Side-chain recognition between a minibinder and a fungal HCP-like protein

A tyrosine lay among the helices of the target, a fungal HCP-like protein, offering both an aromatic ring and a hydroxyl to a 67-residue minibinder. The structures described here were computed rather than measured, and every verdict on binding is a prediction drawn from a modelled interface.

Target sequence: MWGLALRHGWGCPPDEKKAFGWLRRAAETAVEDLEAVREGEEIGAVKTELVMAIYEVGQSFFHGWGVASDKKMAVSYYLVGARLGDLESQQELGYCYANGKGCKKDLKESAKWYRAAVAQGASNVGLAWIYKEKYN

Starting binder sequence: MSKGRFLINELFYIDIKYFYENADPSEEEREELEKMLDELSDIRENPDDPDVVDKLDSIGKRFIDIL

The predicted pose of the binder on its target:
């Protein structure tokens, strides 16, 4: 029971050392991506793994999964993932800006990221407002 | 600087700054982290530097060594 909860981070006390372990894993992945894209290569082939790691770390900070919740840190991670084209990061970022979670509430910025996600096939249910002129 | 290199630069900045502010690093570690943050800022301001990948690799490995 305890080991399973710790593995998923659910119901565990916050642990700054687990957050630093995740920072280490992210740094190692990024260094590996640099080696793969040295001299004229893009990070495209390994970009999926980096993007997934970025999204998962953002989720962990947003929800406090195995770390103390830090929504500002979550938004920072979602922003990197969203700029890399990650649909899930774009949706989370849209939510954060719409509700002022970890950032100043900004409906123009929210609509921008939701539109990016919908353009990639995300559901637009409840999102008709993102196409209004005032949110351009 | 390519979009991927720019975003790795920003990722390192976010992570190093988080560690710097939250991990209570030693004075020696704090000085090294500050130096890495300055180097990342310099890369951001000099995007045409042909050595960006090598500089990012060095910063990443130095950060891993602290972690």
């Amino acid at each position: 029971m305890w080991g399973l909860a710790l593995r998923h981070g659910w119901g565990c006390p916050p642990d700054e050392k687990k957050a630093f372990g995740w920072l280490r894993r992210a740094a190692e992945t990024a260094v590996e991506d640099l080696e793969a894209v040295r001299e004229g290569e893009e990070i495209g082939a390994v970009k999926t793994e980096l993007v997934m790691a970025i999204y998962e770390v953002g989720q962990s900070f947003f929800h406090g999964w195995g770390v103390a919740s830090d929504k500002k840190m979550a938004v920072s991670y979602y922003l990197v993932g969203a700029r890399l084209g990650d649909l899930e990061s774009q949706q989370e970022l849209g939510y954060c800006y719409a509700n002022g979670k970890g950032c100043k509430k900004d409906l123009k910025e929210s609509a921008k990221w939701y539109r990016a996600a919908v353009a990639q096939g995300a559901s637009n249910v409840g999102l008709a407002w993102i196409y209004k002129e005032k949110y351009n | 600087m390519s979009k991927g290199r720019f975003l790795i630069n920003e990722l390192f900045y976010i992570d190093i700054k988080y560690f710097y502010e939250n991990a209570d690093p030693s004075e020696e570690e704090r000085e090294e982290l500050e130096k890495m943050l300055d180097e990342l800022s310099d890369i951001r301001e000099n995007p045409d530097d042909p050595d960006v990948v090598d500089k990012l690799d060095s910063i990443g490995k130095r950060f891993i060594d602290i972690l």

The binder laid its first and third helices across a site that included the target's Tyr77, nonpolar residues such as Leu23, Ala27 and Leu34, and the charged Glu35 and Arg38. Each round mutated the working design, meaning the best binder so far, and was judged against it. All mutations were in the binder.

1. Aspartate 15, which rested on target Leu23 and hydrogen-bonded to Tyr77, was changed to leucine. The variant was predicted to bind far worse. It could not be placed reliably on the target, so any explanation is tentative, but leucine has no polar group to offer the tyrosine's hydroxyl.

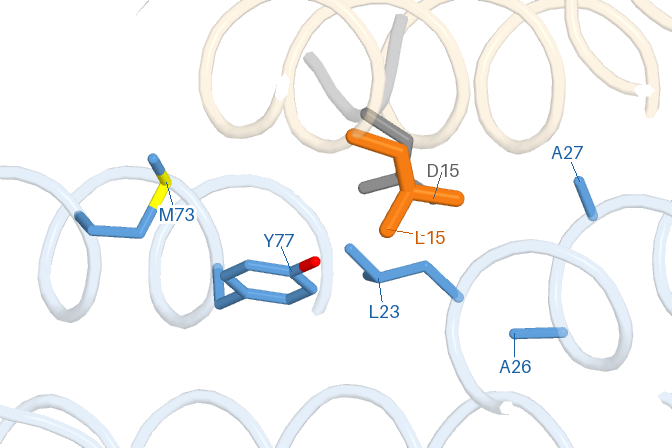
Aspartate 15 to leucine near target Leu23 and Tyr77, with the old side chain gray, the new one orange and target residues blue. In every panel, a dashed line is a polar contact in that particular model; the discussion ignores those that don't recur across predictions.

2. This round combined leucine 7 to lysine, phenylalanine 19 to lysine and serine 58 to aspartate. Leu7 had touched target Leu84, Phe19 had met target Phe20 and Leu23, and Ser58 had no regular partner. The set was computed to be strongly unfavorable. No dependable complex emerged; putting charges at nonpolar contacts was a plausible cause, though no single mutation could be blamed.

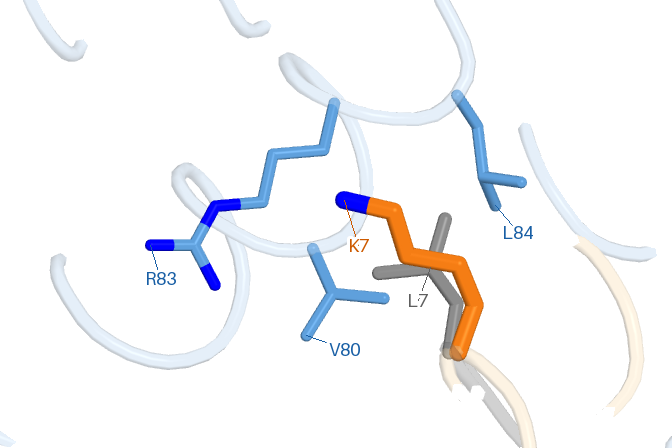
Leucine 7 to lysine, overlaid on the earlier pose, near target Val80, Arg83 and Leu84.

3. Glycine 4 was changed to leucine and arginine 5 to glutamate. The originals had only grazed target Ile43 and Val37, respectively. Predicted binding was worse. The binder's placement became uncertain, leaving no contacts to explain the loss.

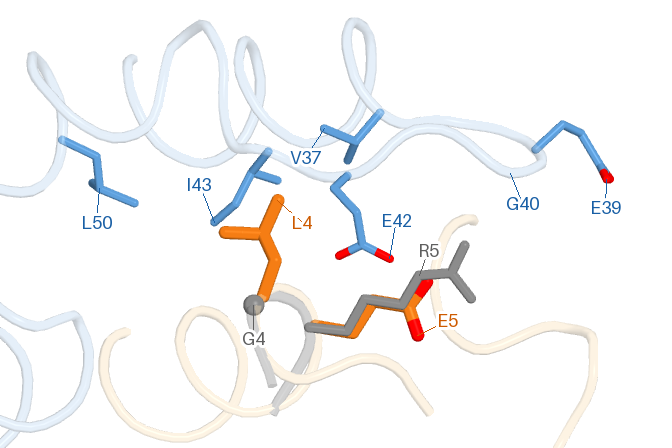
Glycine 4 to leucine and arginine 5 to glutamate, overlaid on the earlier pose, near target Val37 and Ile43.

4. Leucine 11, in faint contact with target Tyr77, was mutated to phenylalanine. The change was computed to be unfavorable, and the starting binder remained the working design. The model gave no trustworthy arrangement, perhaps because the rigid ring needed more room than was available.

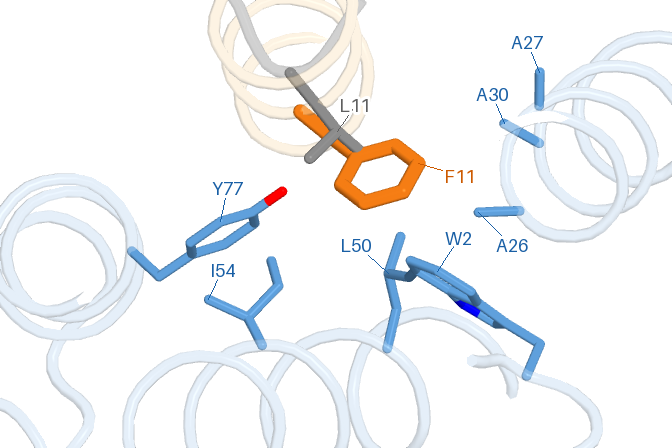
Leucine 11 to phenylalanine among target Ala26, Leu50, Ile54 and Tyr77.

5. Arginine 5 to glutamate was joined by aspartate 57 to isoleucine and lysine 61 to arginine. Arg5 had brushed target Val37, Asp57 had sat near the like-charged target Glu35, and Lys61 had formed a salt bridge with that glutamate while touching target Val31. This variant was predicted to bind better and became the working design. Ile57 lay against target Leu34, Glu35 and Arg38; Arg61 kept the salt bridge, although close to the positive target Arg38; Glu5 made only glancing contacts. Trading charge repulsion for nonpolar packing at position 57 probably helped, but that mutation was never tested alone.

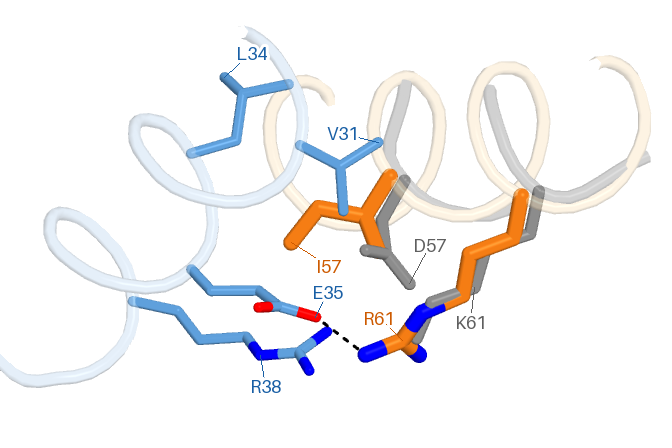
Aspartate 57 to isoleucine and lysine 61 to arginine beside target Leu34, Glu35 and Arg38.

6. Leucine 7 was changed to lysine and phenylalanine 12 to tyrosine. Leu7 had skimmed target Val80 and Leu84, while Phe12 had covered target Ala27 and Ala30. The pair was computed to be highly unfavorable. Lys7 touched target Leu84 and Arg83, bringing positive charges together, and Tyr12 retained only target Ala30. Either the repulsion or a hydroxyl on a nonpolar patch could have been responsible.

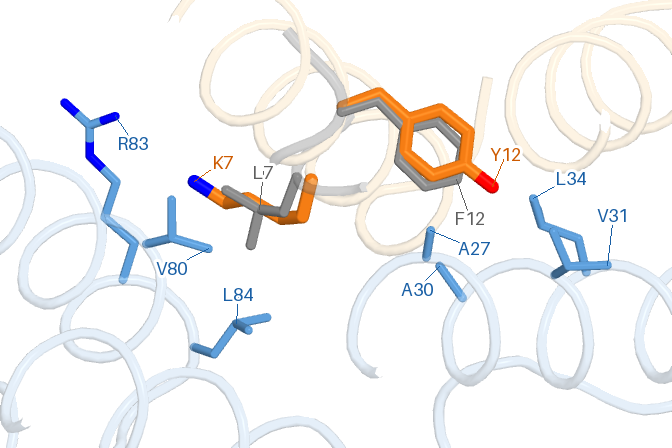
Leucine 7 to lysine and phenylalanine 12 to tyrosine with target Ala27, Ala30, Arg83 and Leu84.

7. Isoleucine 64, which lay on target Ala27 and Glu28 and made a backbone hydrogen bond to Arg24, was mutated to leucine. Predicted binding was essentially unchanged, and isoleucine stayed. Leu64 preserved those interactions and added packing against target Arg24, suggesting that either isomer fitted.

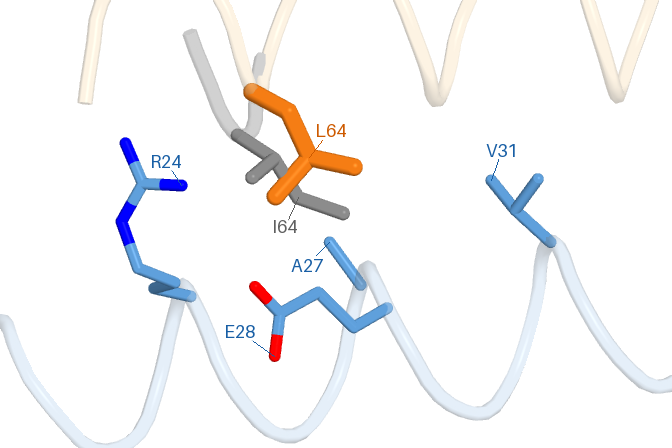
Isoleucine 64 to leucine beside target Arg24, Ala27 and Glu28.

8. Lysine 3, then without a consistent partner, was changed to leucine. The mutation was computed to be about neutral and was not retained. Leu3 reached target Lys47, a contact that apparently added little.

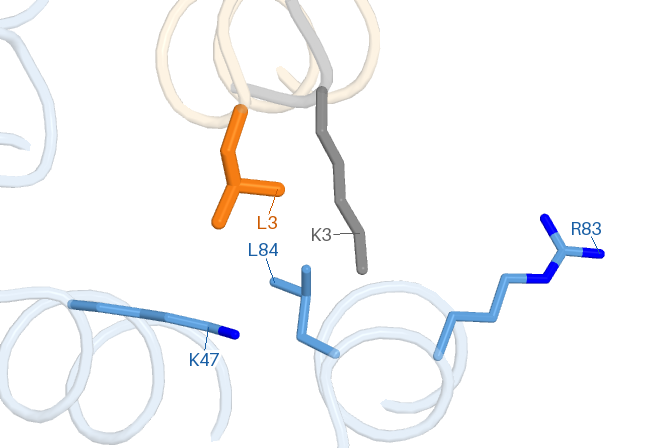
Lysine 3 to leucine near target Lys47, Arg83 and Leu84.

9. Isoleucine 14, seated against target Met73, Ser76 and Tyr77, was mutated to lysine. The resulting binder was predicted to bind worse. Lys14 touched target Ser76 and Val80 but left the methionine and tyrosine, which probably suited a branched hydrocarbon better than a flexible, charged chain.

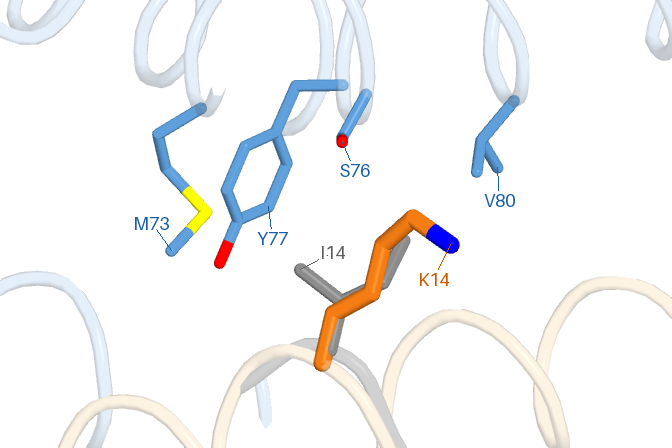
Isoleucine 14 to lysine beside target Met73, Ser76, Tyr77 and Val80.

10. Phenylalanine 12 to leucine was paired with aspartate 15 to phenylalanine. Phe12 had spanned target Ala27 and Ala30, and Asp15 had engaged target Leu23 and Tyr77. The combination was computed to be unfavorable. Leu12 scarcely reached target Ala30, while Phe15 met target Leu23, Ala26 and Ile54 without the hydrogen bond to Tyr77. The added packing seemingly failed to repay these losses.

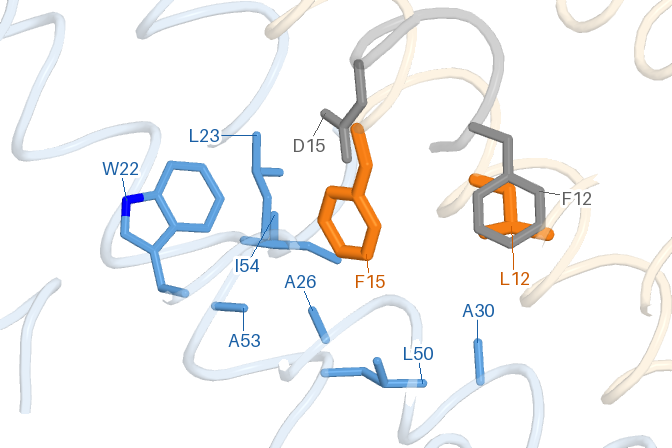
Aspartate 15 to phenylalanine and phenylalanine 12 to leucine among target Leu23, Ala26, Ala30 and Ile54.

11. Glycine 4, marginally in touch with target Ile43, was changed to leucine, and aspartate 24, a loop residue with no lasting target contact, to lysine. Binding was predicted to be better, and both mutations entered the working design. Leu4 settled against target Ile43, whereas Lys24 remained free. The new packing was a likely contributor, though a longer-range charge effect could not be excluded. The working design now held both mutations from round 3, so their effect appeared to depend on the surrounding sequence.

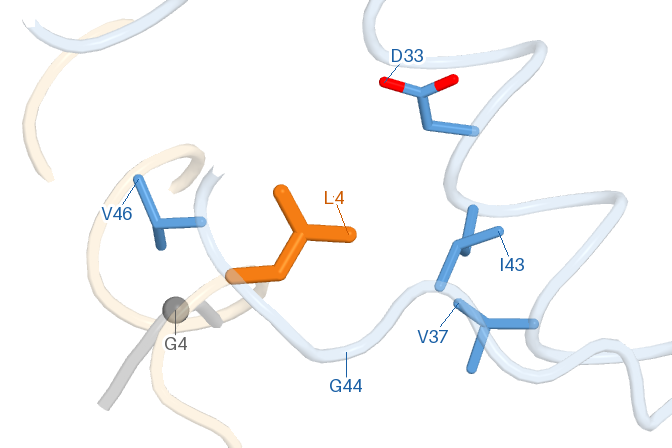
Glycine 4 to leucine near target Val37, Ile43 and Val46.

12. Aspartate 15, still touching target Leu23 and hydrogen-bonded to Tyr77, was mutated to serine. This variant was predicted to bind far better and was carried forward. Ser15 kept both interactions, while binder Phe19 lost contact with target Leu23 and binder Ala23 with target Phe20. The contacts alone did not explain the gain. Serine may have supplied the hydrogen bond without the cost of stripping water from a charged carboxylate in nonpolar surroundings.

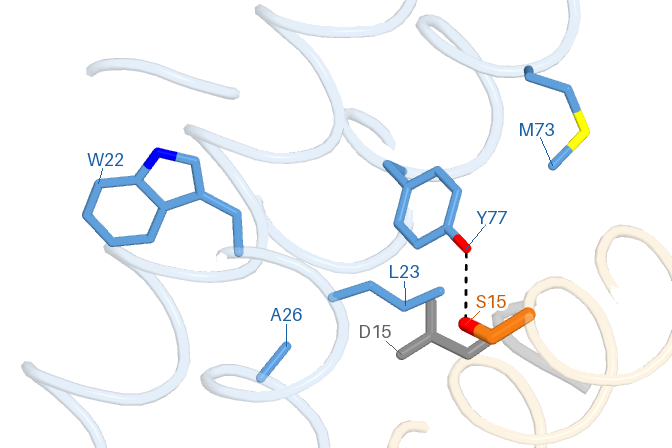
Aspartate 15 to serine beside target Leu23, Met73 and Tyr77.

13. The mutations were isoleucine 14 to methionine, tyrosine 18 to alanine and glycine 60 to tyrosine. Ile14 had contacted target Ser76 and Tyr77, Tyr18 had leaned on target Phe61 and Met73, and Gly60 had just reached target Val31. Together the changes were computed to be very unfavorable. Met14 kept the same partners and Tyr60 pressed on target Val31, but Ala18 lost target Met73, and binder Ile57 parted from target Arg38. Removing the ring at 18 or adding bulk at 60 may have loosened the fit.

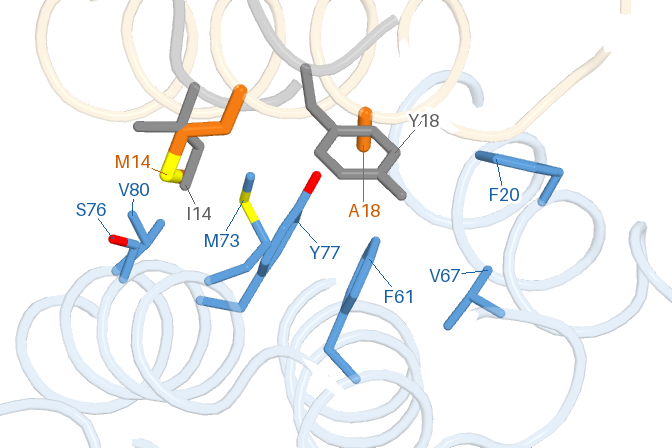
Tyrosine 18 to alanine and isoleucine 14 to methionine with target Phe61, Met73, Ser76 and Tyr77.

14. Serine 15, the neighbor of target Leu23 and hydrogen-bond partner of Tyr77, was changed to valine. Predicted binding became far worse. Val15 touched target Trp10 and Leu23, but the hydrogen bond vanished, as did binder contacts with target Arg83 and Leu50. Despite new packing by binder Tyr18 and Phe19, the position seemed to need polarity as well as small size.

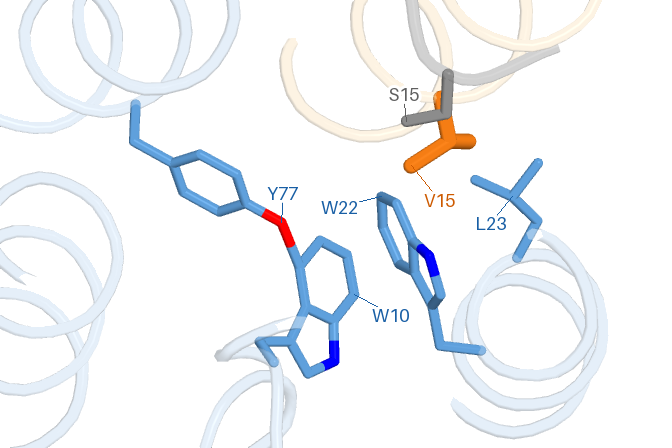
Serine 15 to valine among target Trp10, Trp22, Leu23 and Tyr77.

15. Phenylalanine 6 to tyrosine accompanied phenylalanine 12 to leucine and leucine 67 to proline. Phe6 had grazed target Arg83, Phe12 had covered target Ala27 and Ala30, and Leu67 had rested on target Leu23 and Arg24. The variant was predicted to bind worse. Tyr6 lay against target Arg83, Leu12 kept only target Ala27, and Pro67 gave up its packing while taking over the backbone hydrogen bond to target Arg24 from binder Ile64. Reduced nonpolar coverage was a likely cause.

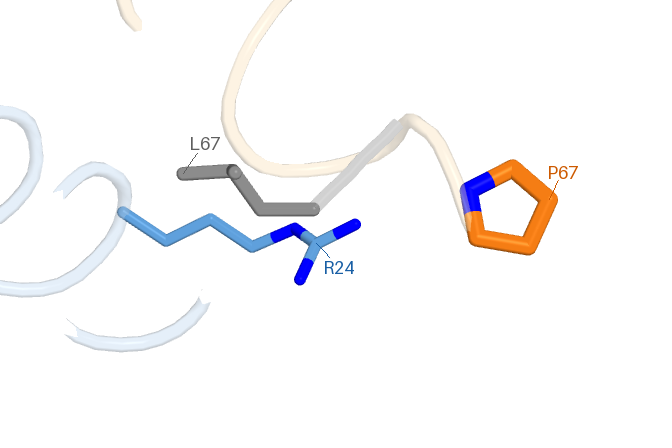
Leucine 67 to proline beside target Arg24, with the old binder overlaid on the new pose.

16. This round brought together phenylalanine 6 to tyrosine, tyrosine 18 to leucine and leucine 56 to tyrosine. Phe6 had lightly touched target Arg83, Tyr18 had met target Phe61 and Met73, and Leu56 had adjoined target Leu34. The computed effect was unfavorable. Tyr6 found no stable partner, Leu18 added target Phe20 and Tyr77, and Tyr56 stayed on target Leu34. Although binder Ile8 lost target Leu50, the contacts gave no clear explanation.

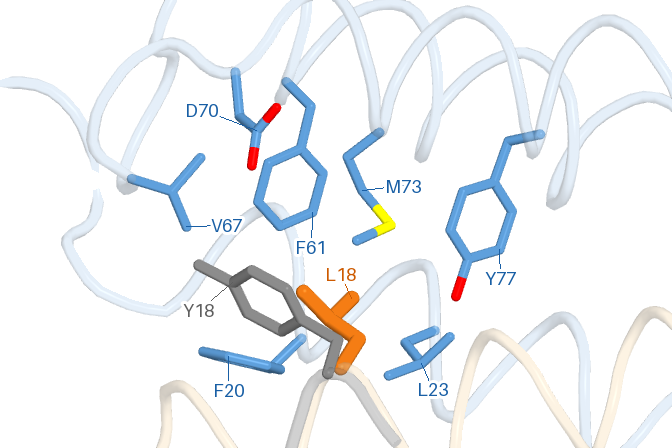
Tyrosine 18 to leucine among target Phe20, Phe61, Met73 and Tyr77.

17. Serine 15 was changed to leucine, phenylalanine 63 to alanine and isoleucine 64 to asparagine. Ser15 had bonded to target Tyr77 and, like Phe63, touched target Leu23; Ile64 had engaged target Arg24, Ala27 and Glu28. Much worse binding was predicted. Leu15 kept only target Leu23, Ala63 lost contact, Asn64 merely brushed the surface, and binder Leu67 also came away. The missing hydrogen bonds and the loosened end of the third helix probably both mattered.

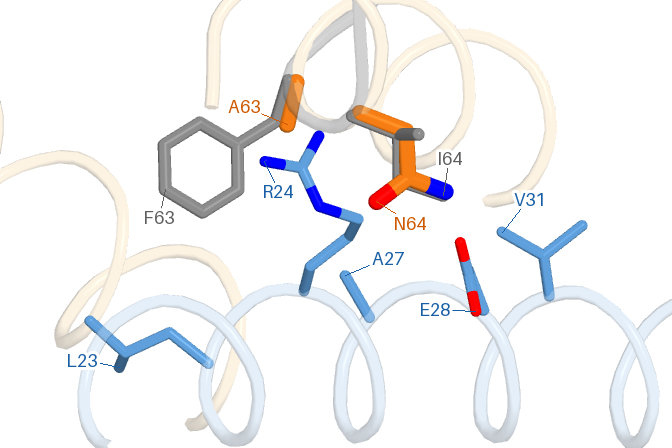
Isoleucine 64 to asparagine and phenylalanine 63 to alanine near target Leu23, Arg24, Ala27 and Glu28.

18. Lysine 24, which had no persistent target partner, was mutated to tyrosine. Computed binding hardly moved, and lysine was kept. Tyr24 likewise stayed unengaged, consistent with a loop position outside the interface.

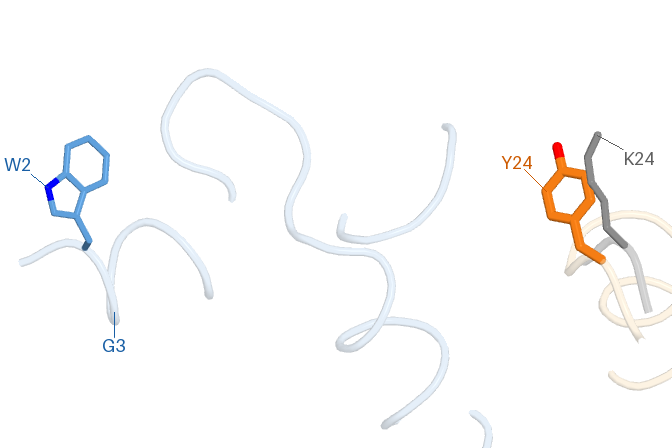
Lysine 24 to tyrosine, shown with target Trp2 and Gly3.

The best design overall came from round 12 and was predicted to bind far better than the start. It carried glycine 4 to leucine, arginine 5 to glutamate, aspartate 15 to serine, aspartate 24 to lysine, aspartate 57 to isoleucine and lysine 61 to arginine, and its interface was modelled with confidence.

Final binder sequence: MSKLEFLINELFYISIKYFYENAKPSEEEREELEKMLDELSDIRENPDDPDVVDKLISIGRRFIDIL

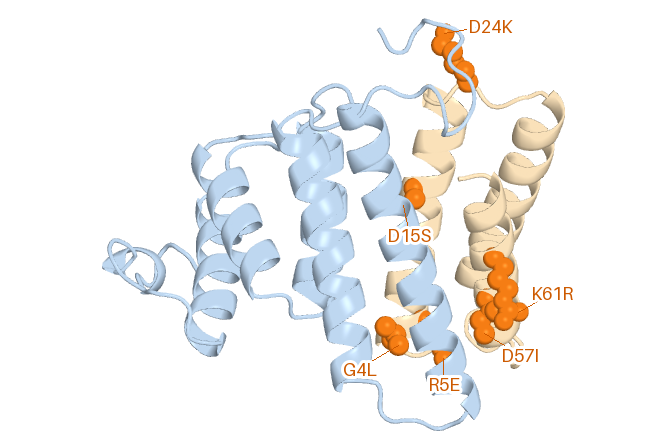
The whole final complex, with the target pale blue, the binder pale orange and side chains that differ from the start as orange spheres.

The predictions favored a largely nonpolar binder face with a small, neutral hydrogen-bonding residue, serine, at position 15 opposite target Tyr77. Around it, the first helix presented aliphatic side chains at 7, 8, 11 and 14, a phenylalanine at 12 over target Ala27 and Ala30, and a tyrosine at 18 against target Phe61 and Met73. On the third helix, nonpolar residues at 53, 56 and 57 gathered around target Leu34, flanked by an acid at 54 for target Arg38 and a base at 61 for target Glu35. Large hydrophobic residues at 63, 64 and 67 covered the region around target Leu23, Arg24 and Ala27. The predictions disfavored aspartate or a hydrophobic residue at 15, phenylalanine at 11 and lysine at 14. Less directly, since these changes came in combination, they argued against a positive charge at 7 beside target Arg83, a negative charge at 57 beside target Glu35, and smaller side chains in place of the rings at 12, 18 and 63.